A minibinder for a Burkholderiales PEP-utilising enzyme domain

A site that mixes greasy side chains with charged and polar groups poses a problem of exchange: a binder must displace water while replacing the hydrogen bonds that water supplied. Here a 72-residue minibinder faced such a site on a PEP-utilising enzyme C-terminal domain-containing protein from Burkholderiales.

Target: MQSPICMTRFIQQFSIYFSILLINRFDFLSIGTNDLIQYTLAIDRADHAVAHLYDPFHPAILNLLFNIIDQAKRANIPVAVCGEMAGDPSMTKLLLGLGLTDFSMHFSQLLLVKREILKADVGQLRTRIPAVLQAIEPEEQAQALEKLLA

Starting binder: SDKPYLFLTVKKEGDTYEFSATVKKIPGLDEDLIIEDEDLDEEDKEILKEIKEFLKSDDKNSTLTFIQKVKQ

A model of the two together, with the target as the first chain:
């Protein structure tokens, strides 16, 4: 049994156990992307030796976000992102392409993020996202990301 | 990392976007809202005004919700 202090971390890591059929026990999922990135890449942002390895665009992160959002949507469970990504308008198109529809952010970012949503062609983003997720080499991923976010 | 937050939900059905935003007060936070952009339409300006008034009010209500539909 997880403690209340560990519930956010449990929910983030619970994505691995999402298919365990406890789905009906959750009314809401919130993805803390800062913690997700640290756990997935096995880094500690406070550790000088590895802080530079923090990479929100790492293929493992993007694929994990996609899978969590997809599984939550299939289970009809609301899912939000509440890390730095959700309030960053330069990341809005990426999150839309991954299927996100619920964003948590500082209120000052509302109109900036809303404007990016209104500029976005979600159909086109959904079409381009597989190239980003399936890229094997860093240059291939960078090119796919550039095309997605253009 | 304990910031005042807003939950923004967007739904798209055909040519129409539906935005739903819930703004939550954080006690003791009173930041200047300096969001000026020549491209703001009148509805966005009104939303900004409502948020500013909500954050400055002494109202015990700690939550404000907007619903807006925008056709592309």
């Amino acid at each position: 049994m997880q403690s209340p202090i560990c519930m956010t971390r449990f929910i983030q890591q619970f994505s691995i156990y999402f298919s365990i059929l406890l789905i009906n026990r959750f009314d809401f999922l919130s993805i803390g992307t800062n913690d997700l990135i640290q756990y997935t890449l096995a880094i500690d942002r406070a550790d000088h030796a590895v802080a530079h390895l923090y990479d929100p665009f790492h293929p493992a992160i993007l694929n994990l976000l996609f899978n969590i959002i997809d599984q939550a949507k299939r289970a009809n469970i609301p899912v939000a992102v509440c890390g730095e990504m959700a309030g960053d308008p330069s990341m809005t198109k990426l999150l839309l392409g991954l299927g996100l529809t619920d964003f948590s952010m500082h209120f000052s970012q509302l109109l900036l993020v809303k404007r990016e949503i209104l500029k976005a062609d979600v159909g086109q983003l959904r079409t381009r996202i597989p190239a980003v997720l399936q890229a094997i080499e860093p240059e291939e991923q960078a090119q796919a990301l550039e095309k997605l976010l253009a | 990392s304990d910031k005042p937050y807003l939950f923004l939900t967007v739904k798209k059905e055909g040519d129409t976007y539906e935005f739903s935003a819930t703004v939550k007060k954080i006690p003791g936070l009173d930041e200047d809202l300096i969001i000026e952009d020549e491209d703001l339409d009148e509805e966005d300006k009104e939303i900004l005004k409502e948020i500013k008034e909500f954050l400055k009010s002494d109202d015990k209500n700690s939550t404000l919700t907007f619903i807006q539909k925008v056709k592309q």

Every structure and outcome below was a computer prediction, not a laboratory measurement. Each variant was made from and compared with the working design, the best so far. Mutated positions belong to the binder, and their contact partners to the target.

The starting binder had no reliable pose, so its contacts were unknown. The first variant changed F to W at strand position 19, E to D at loop position 31 and D to E at loop position 37. The predicted consequence was preserved binding. The pose remained uncertain, and the starting design stayed.

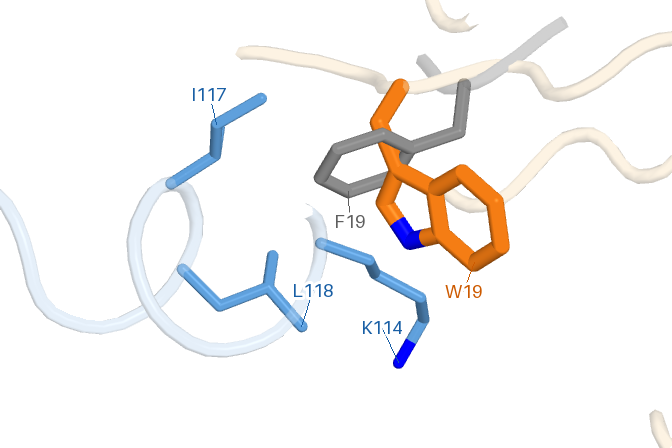
F to W at position 19 near target K114, I117 and L118, with the old side chain gray, the new orange and the target blue. Only one of the repeated predictions is pictured each time, with dashes for its possible hydrogen bonds; a bond that most other predictions lack is treated as absent in the text.

The same positions next took F to L at 19, E to K at 31 and D to N at 37. Engagement was predicted to be impaired. Without a dependable pose, no contact explained this, and the variant was dropped.

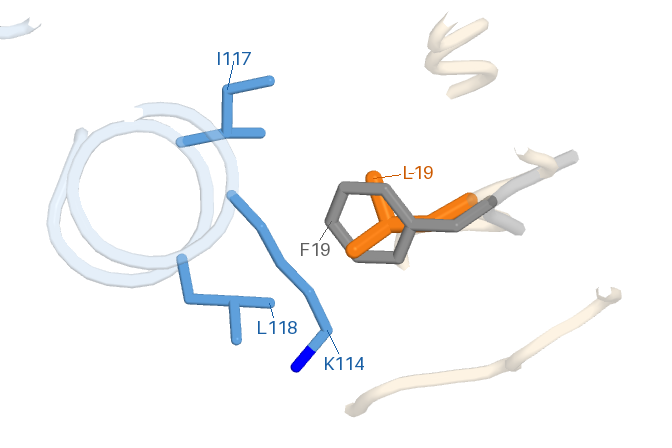
F to L at position 19, with target K114, I117 and L118.

Next came Y to L at strand position 17 and L to K at helix position 48, neither with known contacts. This variant ranked higher for predicted binding and became the working design. Binder L17 packed against target L118, while K48 only grazed L111. Leucine plausibly suited its nonpolar neighbour, though either mutation could have helped.

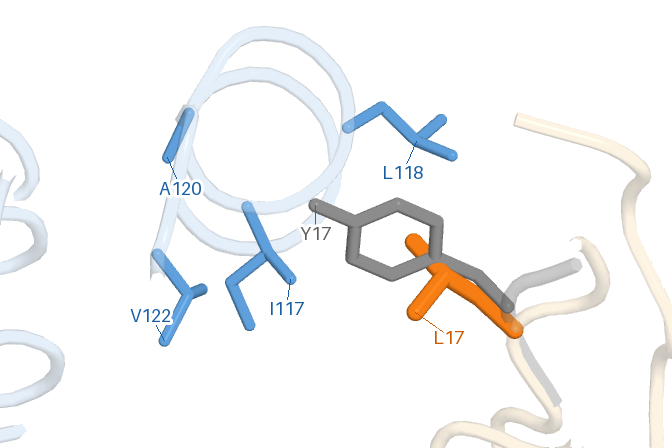
Y to L at position 17, with target I117, L118, A120 and V122.

Y to N at position 5 replaced a strand residue resting on H106. Two loop mutations accompanied it: L to M at 29, which had no stable partner, and I to L at 34, which touched S108. The binder was predicted to bind far more tightly, and all three were kept. Binder N5 paired backbones with M105 and hydrogen-bonded to the F107 backbone, N5 and M29 packed on F107, and L34 paired backbones with S108. Together they may have secured the strand and covered the aromatic ring.

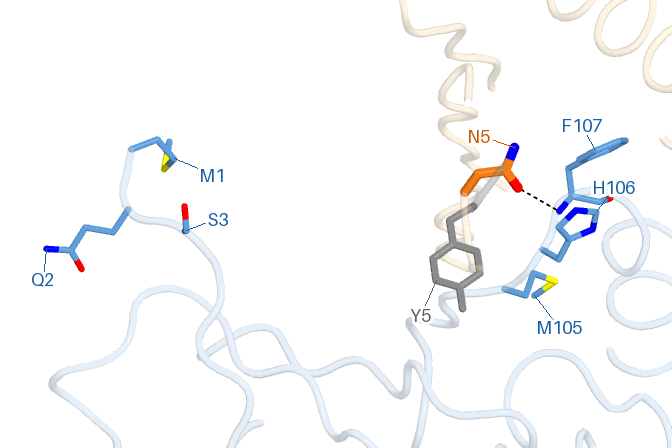
Y to N at position 5, with target M105, H106 and F107.

V to S at position 10 altered a strand residue touching T101 and I117, and I to E at 35 a loop residue touching L111 and L112. The modelled consequence was greatly weakened binding, and the variant was discarded. Serine kept the backbone bond to T101 but stopped packing there, while glutamate found no lasting partner. A carboxylate was probably a poor match for the leucines.

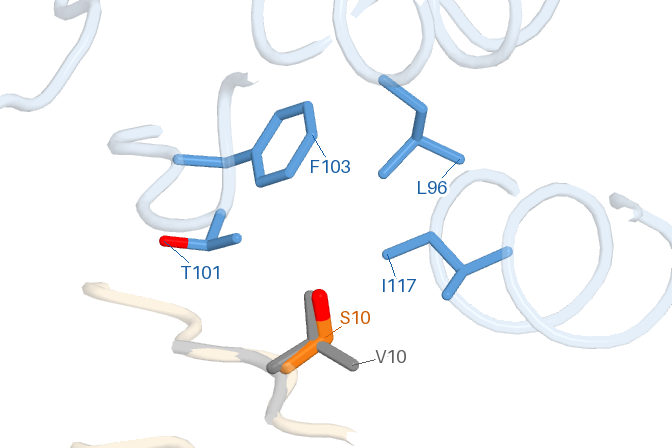
V to S at position 10, with target L96, T101, F103 and I117.

L to R at position 17 and F to N at 19 replaced residues covering I117 and L118, the phenylalanine also reaching K114. Predicted engagement was severely impaired, so neither was kept. The pose shifted, arginine lost contact and asparagine merely brushed C82. This patch apparently needed nonpolar cover.

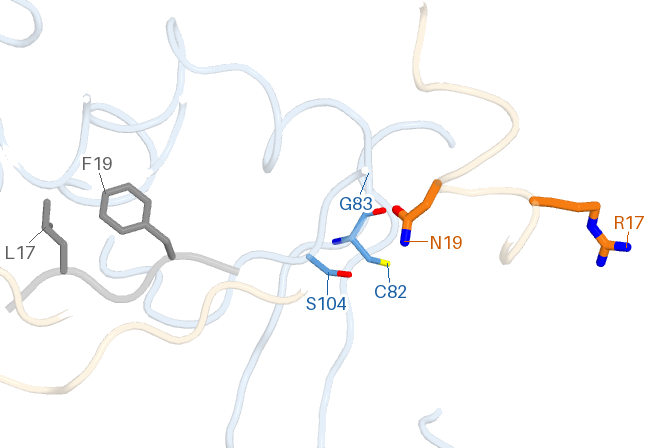
F to N at position 19 and L to R at 17, with target C82, G83 and S104, the old binder overlaid on the new pose.

D to S at position 2, L to Y at 6 and T to R at 9 followed. The aspartate had touched H106; the leucine M105, F107 and L110; and the threonine had hydrogen-bonded to D102. The variant ranked far lower for predicted binding and was dropped. Serine disengaged and tyrosine missed L110, losses that arginine's new salt bridge with D102 seemingly could not repay.

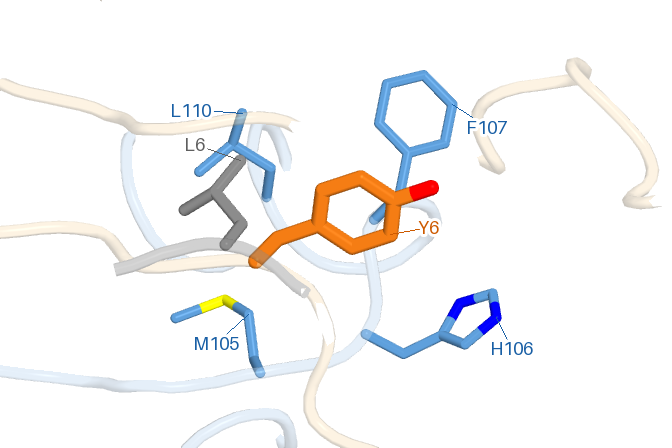
L to Y at position 6, with target M105, H106, F107 and L110.

V to L at strand position 23 and L to V at helix position 55 changed residues that respectively grazed and packed on F107. The binder was expected to bind about as tightly, and the working design stood. Both new residues packed on F107, suggesting some latitude in size around this ring.

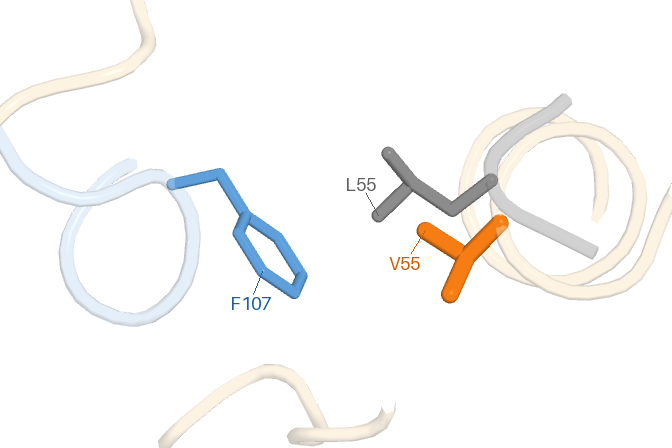
L to V at position 55, with target F107.

L to P at position 17 replaced the contact with I117 and L118, and D to E at 44 lengthened a helix residue that touched L111 and formed a salt bridge with K114. The predicted consequence was much weaker binding, and the variant was rejected. No reliable pose remained. Proline, lacking a backbone NH, may have disrupted the binder's strand.

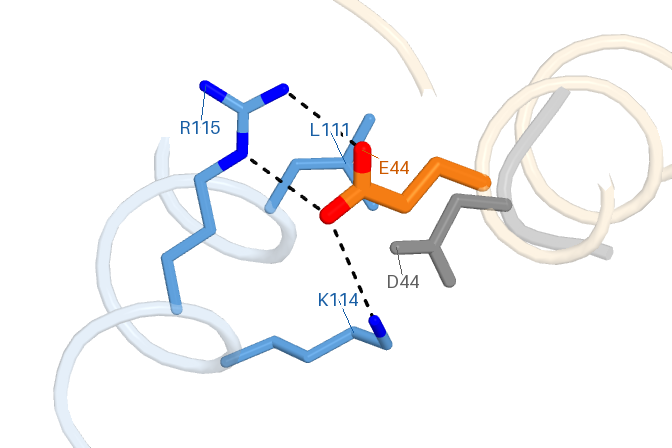
D to E at position 44, with target L111, K114 and R115.

D to E at position 2 and L to E at 33 changed loop residues, the first touching H106 and the second F107 and L111. Engagement was predicted to be enhanced, and this became the working design. The glutamates retained H106 and F107 respectively. Binder L34 exchanged its S108 backbone bond for packing on F107, and the backbone of binder D39 bonded to R115. The loop may have settled more favorably, though neither mutation was isolated.

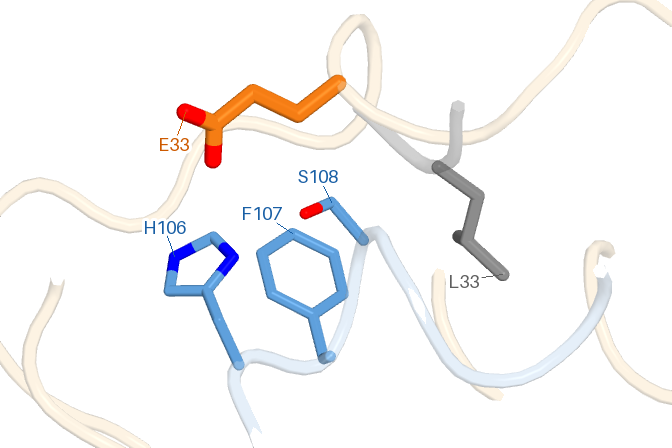
L to E at position 33, with target H106, F107 and S108, the old binder overlaid on the new pose.

Next were P to L at position 4, N to F at 5 and D to W at 39. Proline had touched M105, asparagine had bonded to the M105 and F107 backbones, and aspartate's backbone to R115. The variant ranked far lower for predicted binding and was discarded. Its pose was uncertain; a bulky ring at position 5 may have hindered strand pairing.

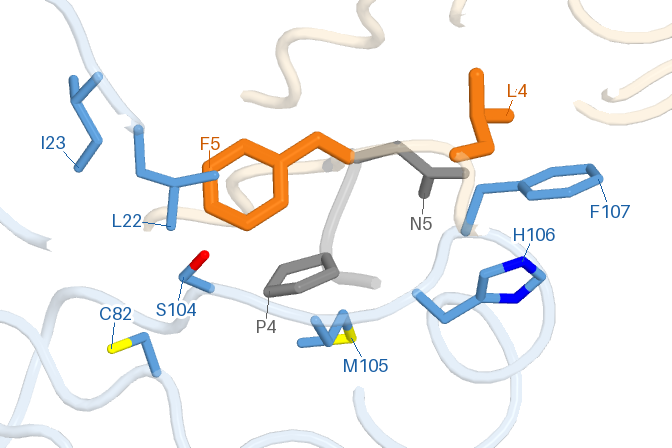
P to L at position 4 and N to F at 5, with target M105, H106 and F107, the variant overlaid on the earlier pose.

E to N at position 2, L to G at 6 and E to D at 33 altered contacts with H106, with M105, F107 and L110, and with F107, respectively. The binder was predicted to bind less tightly, so none was retained. Asparagine disengaged, aspartate moved to H106, and glycine kept only the backbone bond to M105. Strand pairing alone apparently did not replace side-chain packing.

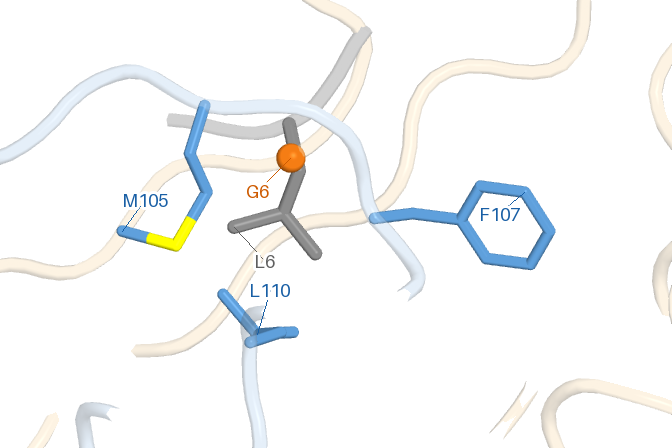
L to G at position 6, with target M105, F107 and L110.

F to A at position 19 removed the ring lying on K114, I117 and L118. It came with A to G at 21 and E to Q at 50, neither a steady contact. The computed consequence was sharply weakened binding, and the variant was dropped. Alanine reached only L118, probably leaving the patch underfilled, while glycine may have loosened the strand.

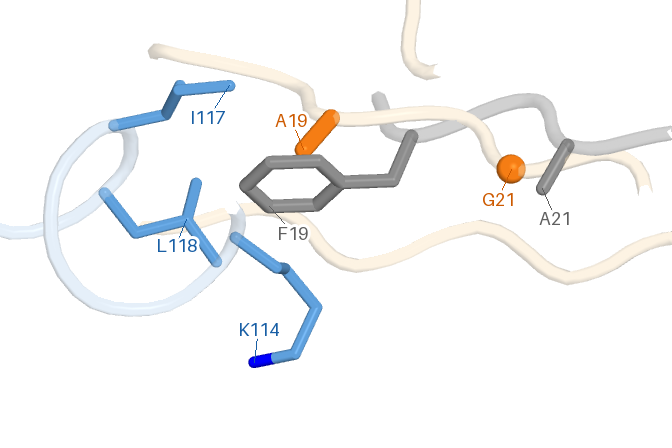
F to A at position 19 and A to G at 21, with target K114, I117 and L118.

K to Y at position 3 and L to H at 34 changed loop residues that grazed H106 and packed on F107, respectively. Predicted engagement was impaired, and the working design stayed. Tyrosine still only grazed H106, and histidine left F107 to brush S108. The more polar ring perhaps unsettled the loop, since binder I35 also lost L112.

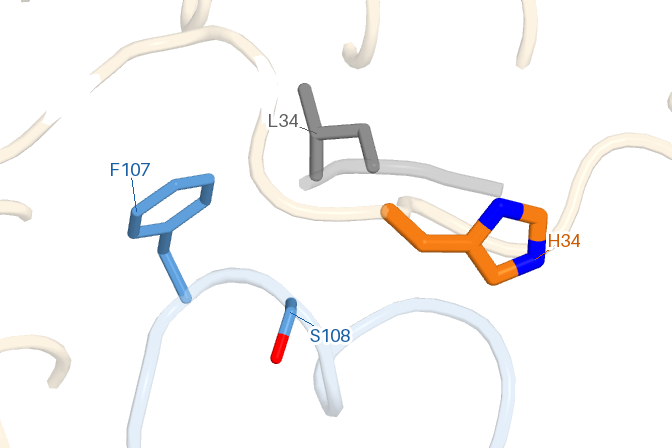
L to H at position 34, with target F107 and S108.

V to T at position 10 and L to Q at 40 replaced residues packed on T101 and I117, and on L111, respectively. The variant ranked about equally for predicted binding and was not adopted. Threonine kept I117 and the T101 backbone bond, while glutamine skimmed R115. Like serine earlier, threonine stopped packing on T101, so that contact seemed dispensable.

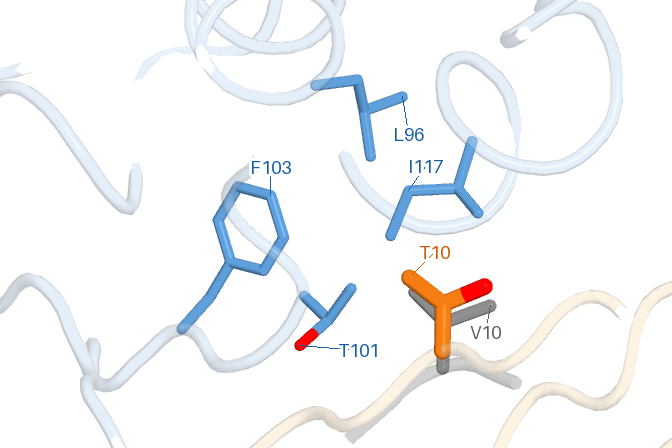
V to T at position 10, with target L96, T101, F103 and I117.

I to V at position 35 shortened the residue on L111 and L112, and I to K at 47 replaced a helix residue on L111 and K114. The binder was expected to bind far less tightly, and both were discarded. Valine kept its partners, but lysine hardly reached L111. Lost packing and like charge near K114 were plausible causes.

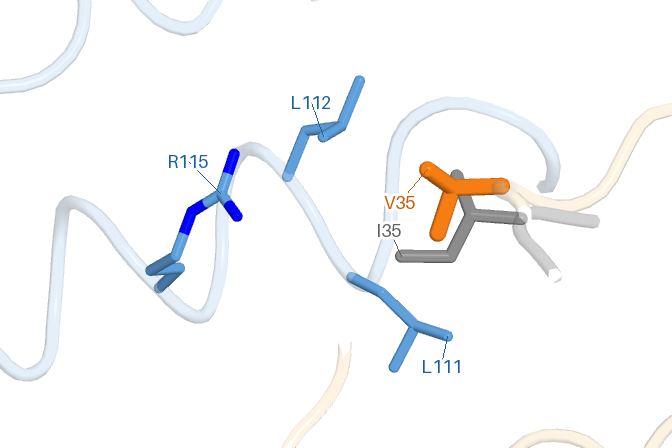
I to V at position 35, with target L111, L112 and R115.

L to M at position 6 and I to Q at 47 revisited the residues on M105, F107 and L110, and on L111 and K114. The predicted consequence was greatly weakened binding, so neither was kept. Methionine retained leucine's partners, whereas glutamine hydrogen-bonded to K114 but lost L111. Both replacements at 47 thus suggested a need for nonpolar packing there.

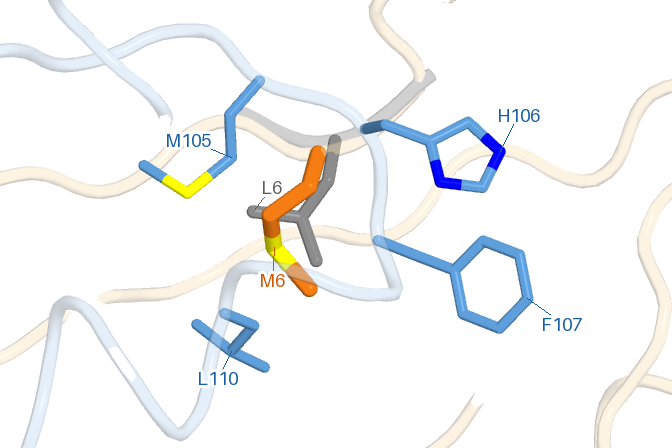
L to M at position 6, with target M105, H106, F107 and L110.

K to P at position 3, F to A at 19 and D to E at 39 changed the light touch on H106, the ring on K114, I117 and L118, and the backbone bond to R115. Engagement was predicted to be severely impaired, and the variant was dropped. Proline made no stable contact, glutamate kept the bond, and alanine again reached only L118, probably being too small.

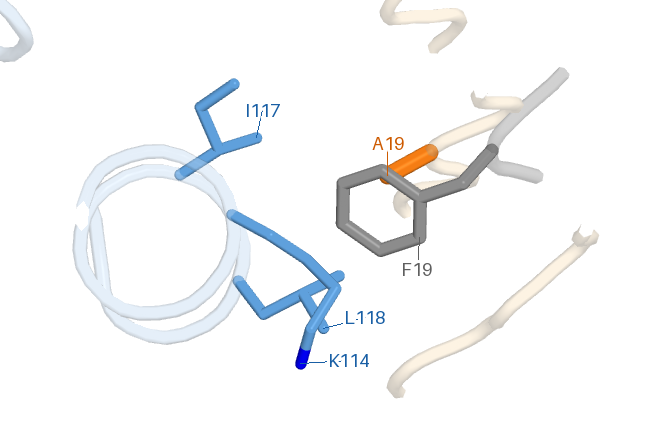
F to A at position 19, with target K114, I117 and L118.

The best design overall therefore combined Y to L at position 17, L to K at 48, Y to N at 5, L to M at 29, I to L at 34, D to E at 2 and L to E at 33. It ranked far above the start for predicted binding, with a confidently modelled interface.

Final binder: SEKPNLFLTVKKEGDTLEFSATVKKIPGMDEDELIEDEDLDEEDKEIKKEIKEFLKSDDKNSTLTFIQKVKQ

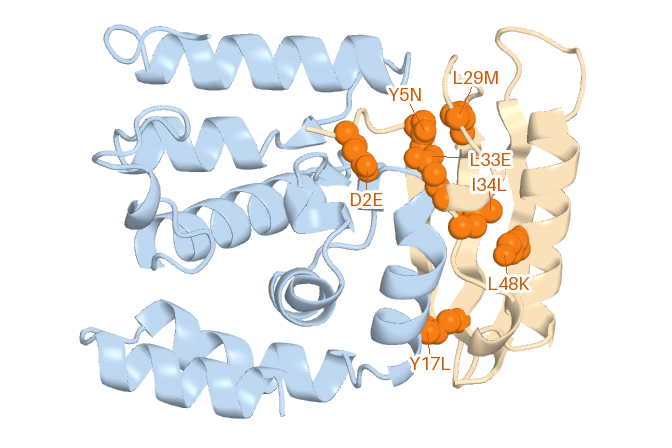
The final complex, target pale blue and binder pale orange, with side chains differing from the start as orange spheres.

The predictions favored a binder strand, positions 5 to 10, paired with the target backbone from T101 to M105, with a small polar N5 and with L6 reaching L110. They favored nonpolar cover on the target's helical surface: L17 and a large F19 over I117 and L118, I35 on L111 and L112, I47 on L111, and M29 and L34 around F107. Glutamates suited binder loop positions 2 and 33, and binder D44 paired with target K114. Since mutations came in groups, these preferences remained inferences. The predictions disfavored polar residues at 17, 19, 34, 35 and 47, shrinking position 6 or 19, proline at 17, and trading nonpolar packing for a new hydrogen bond or salt bridge.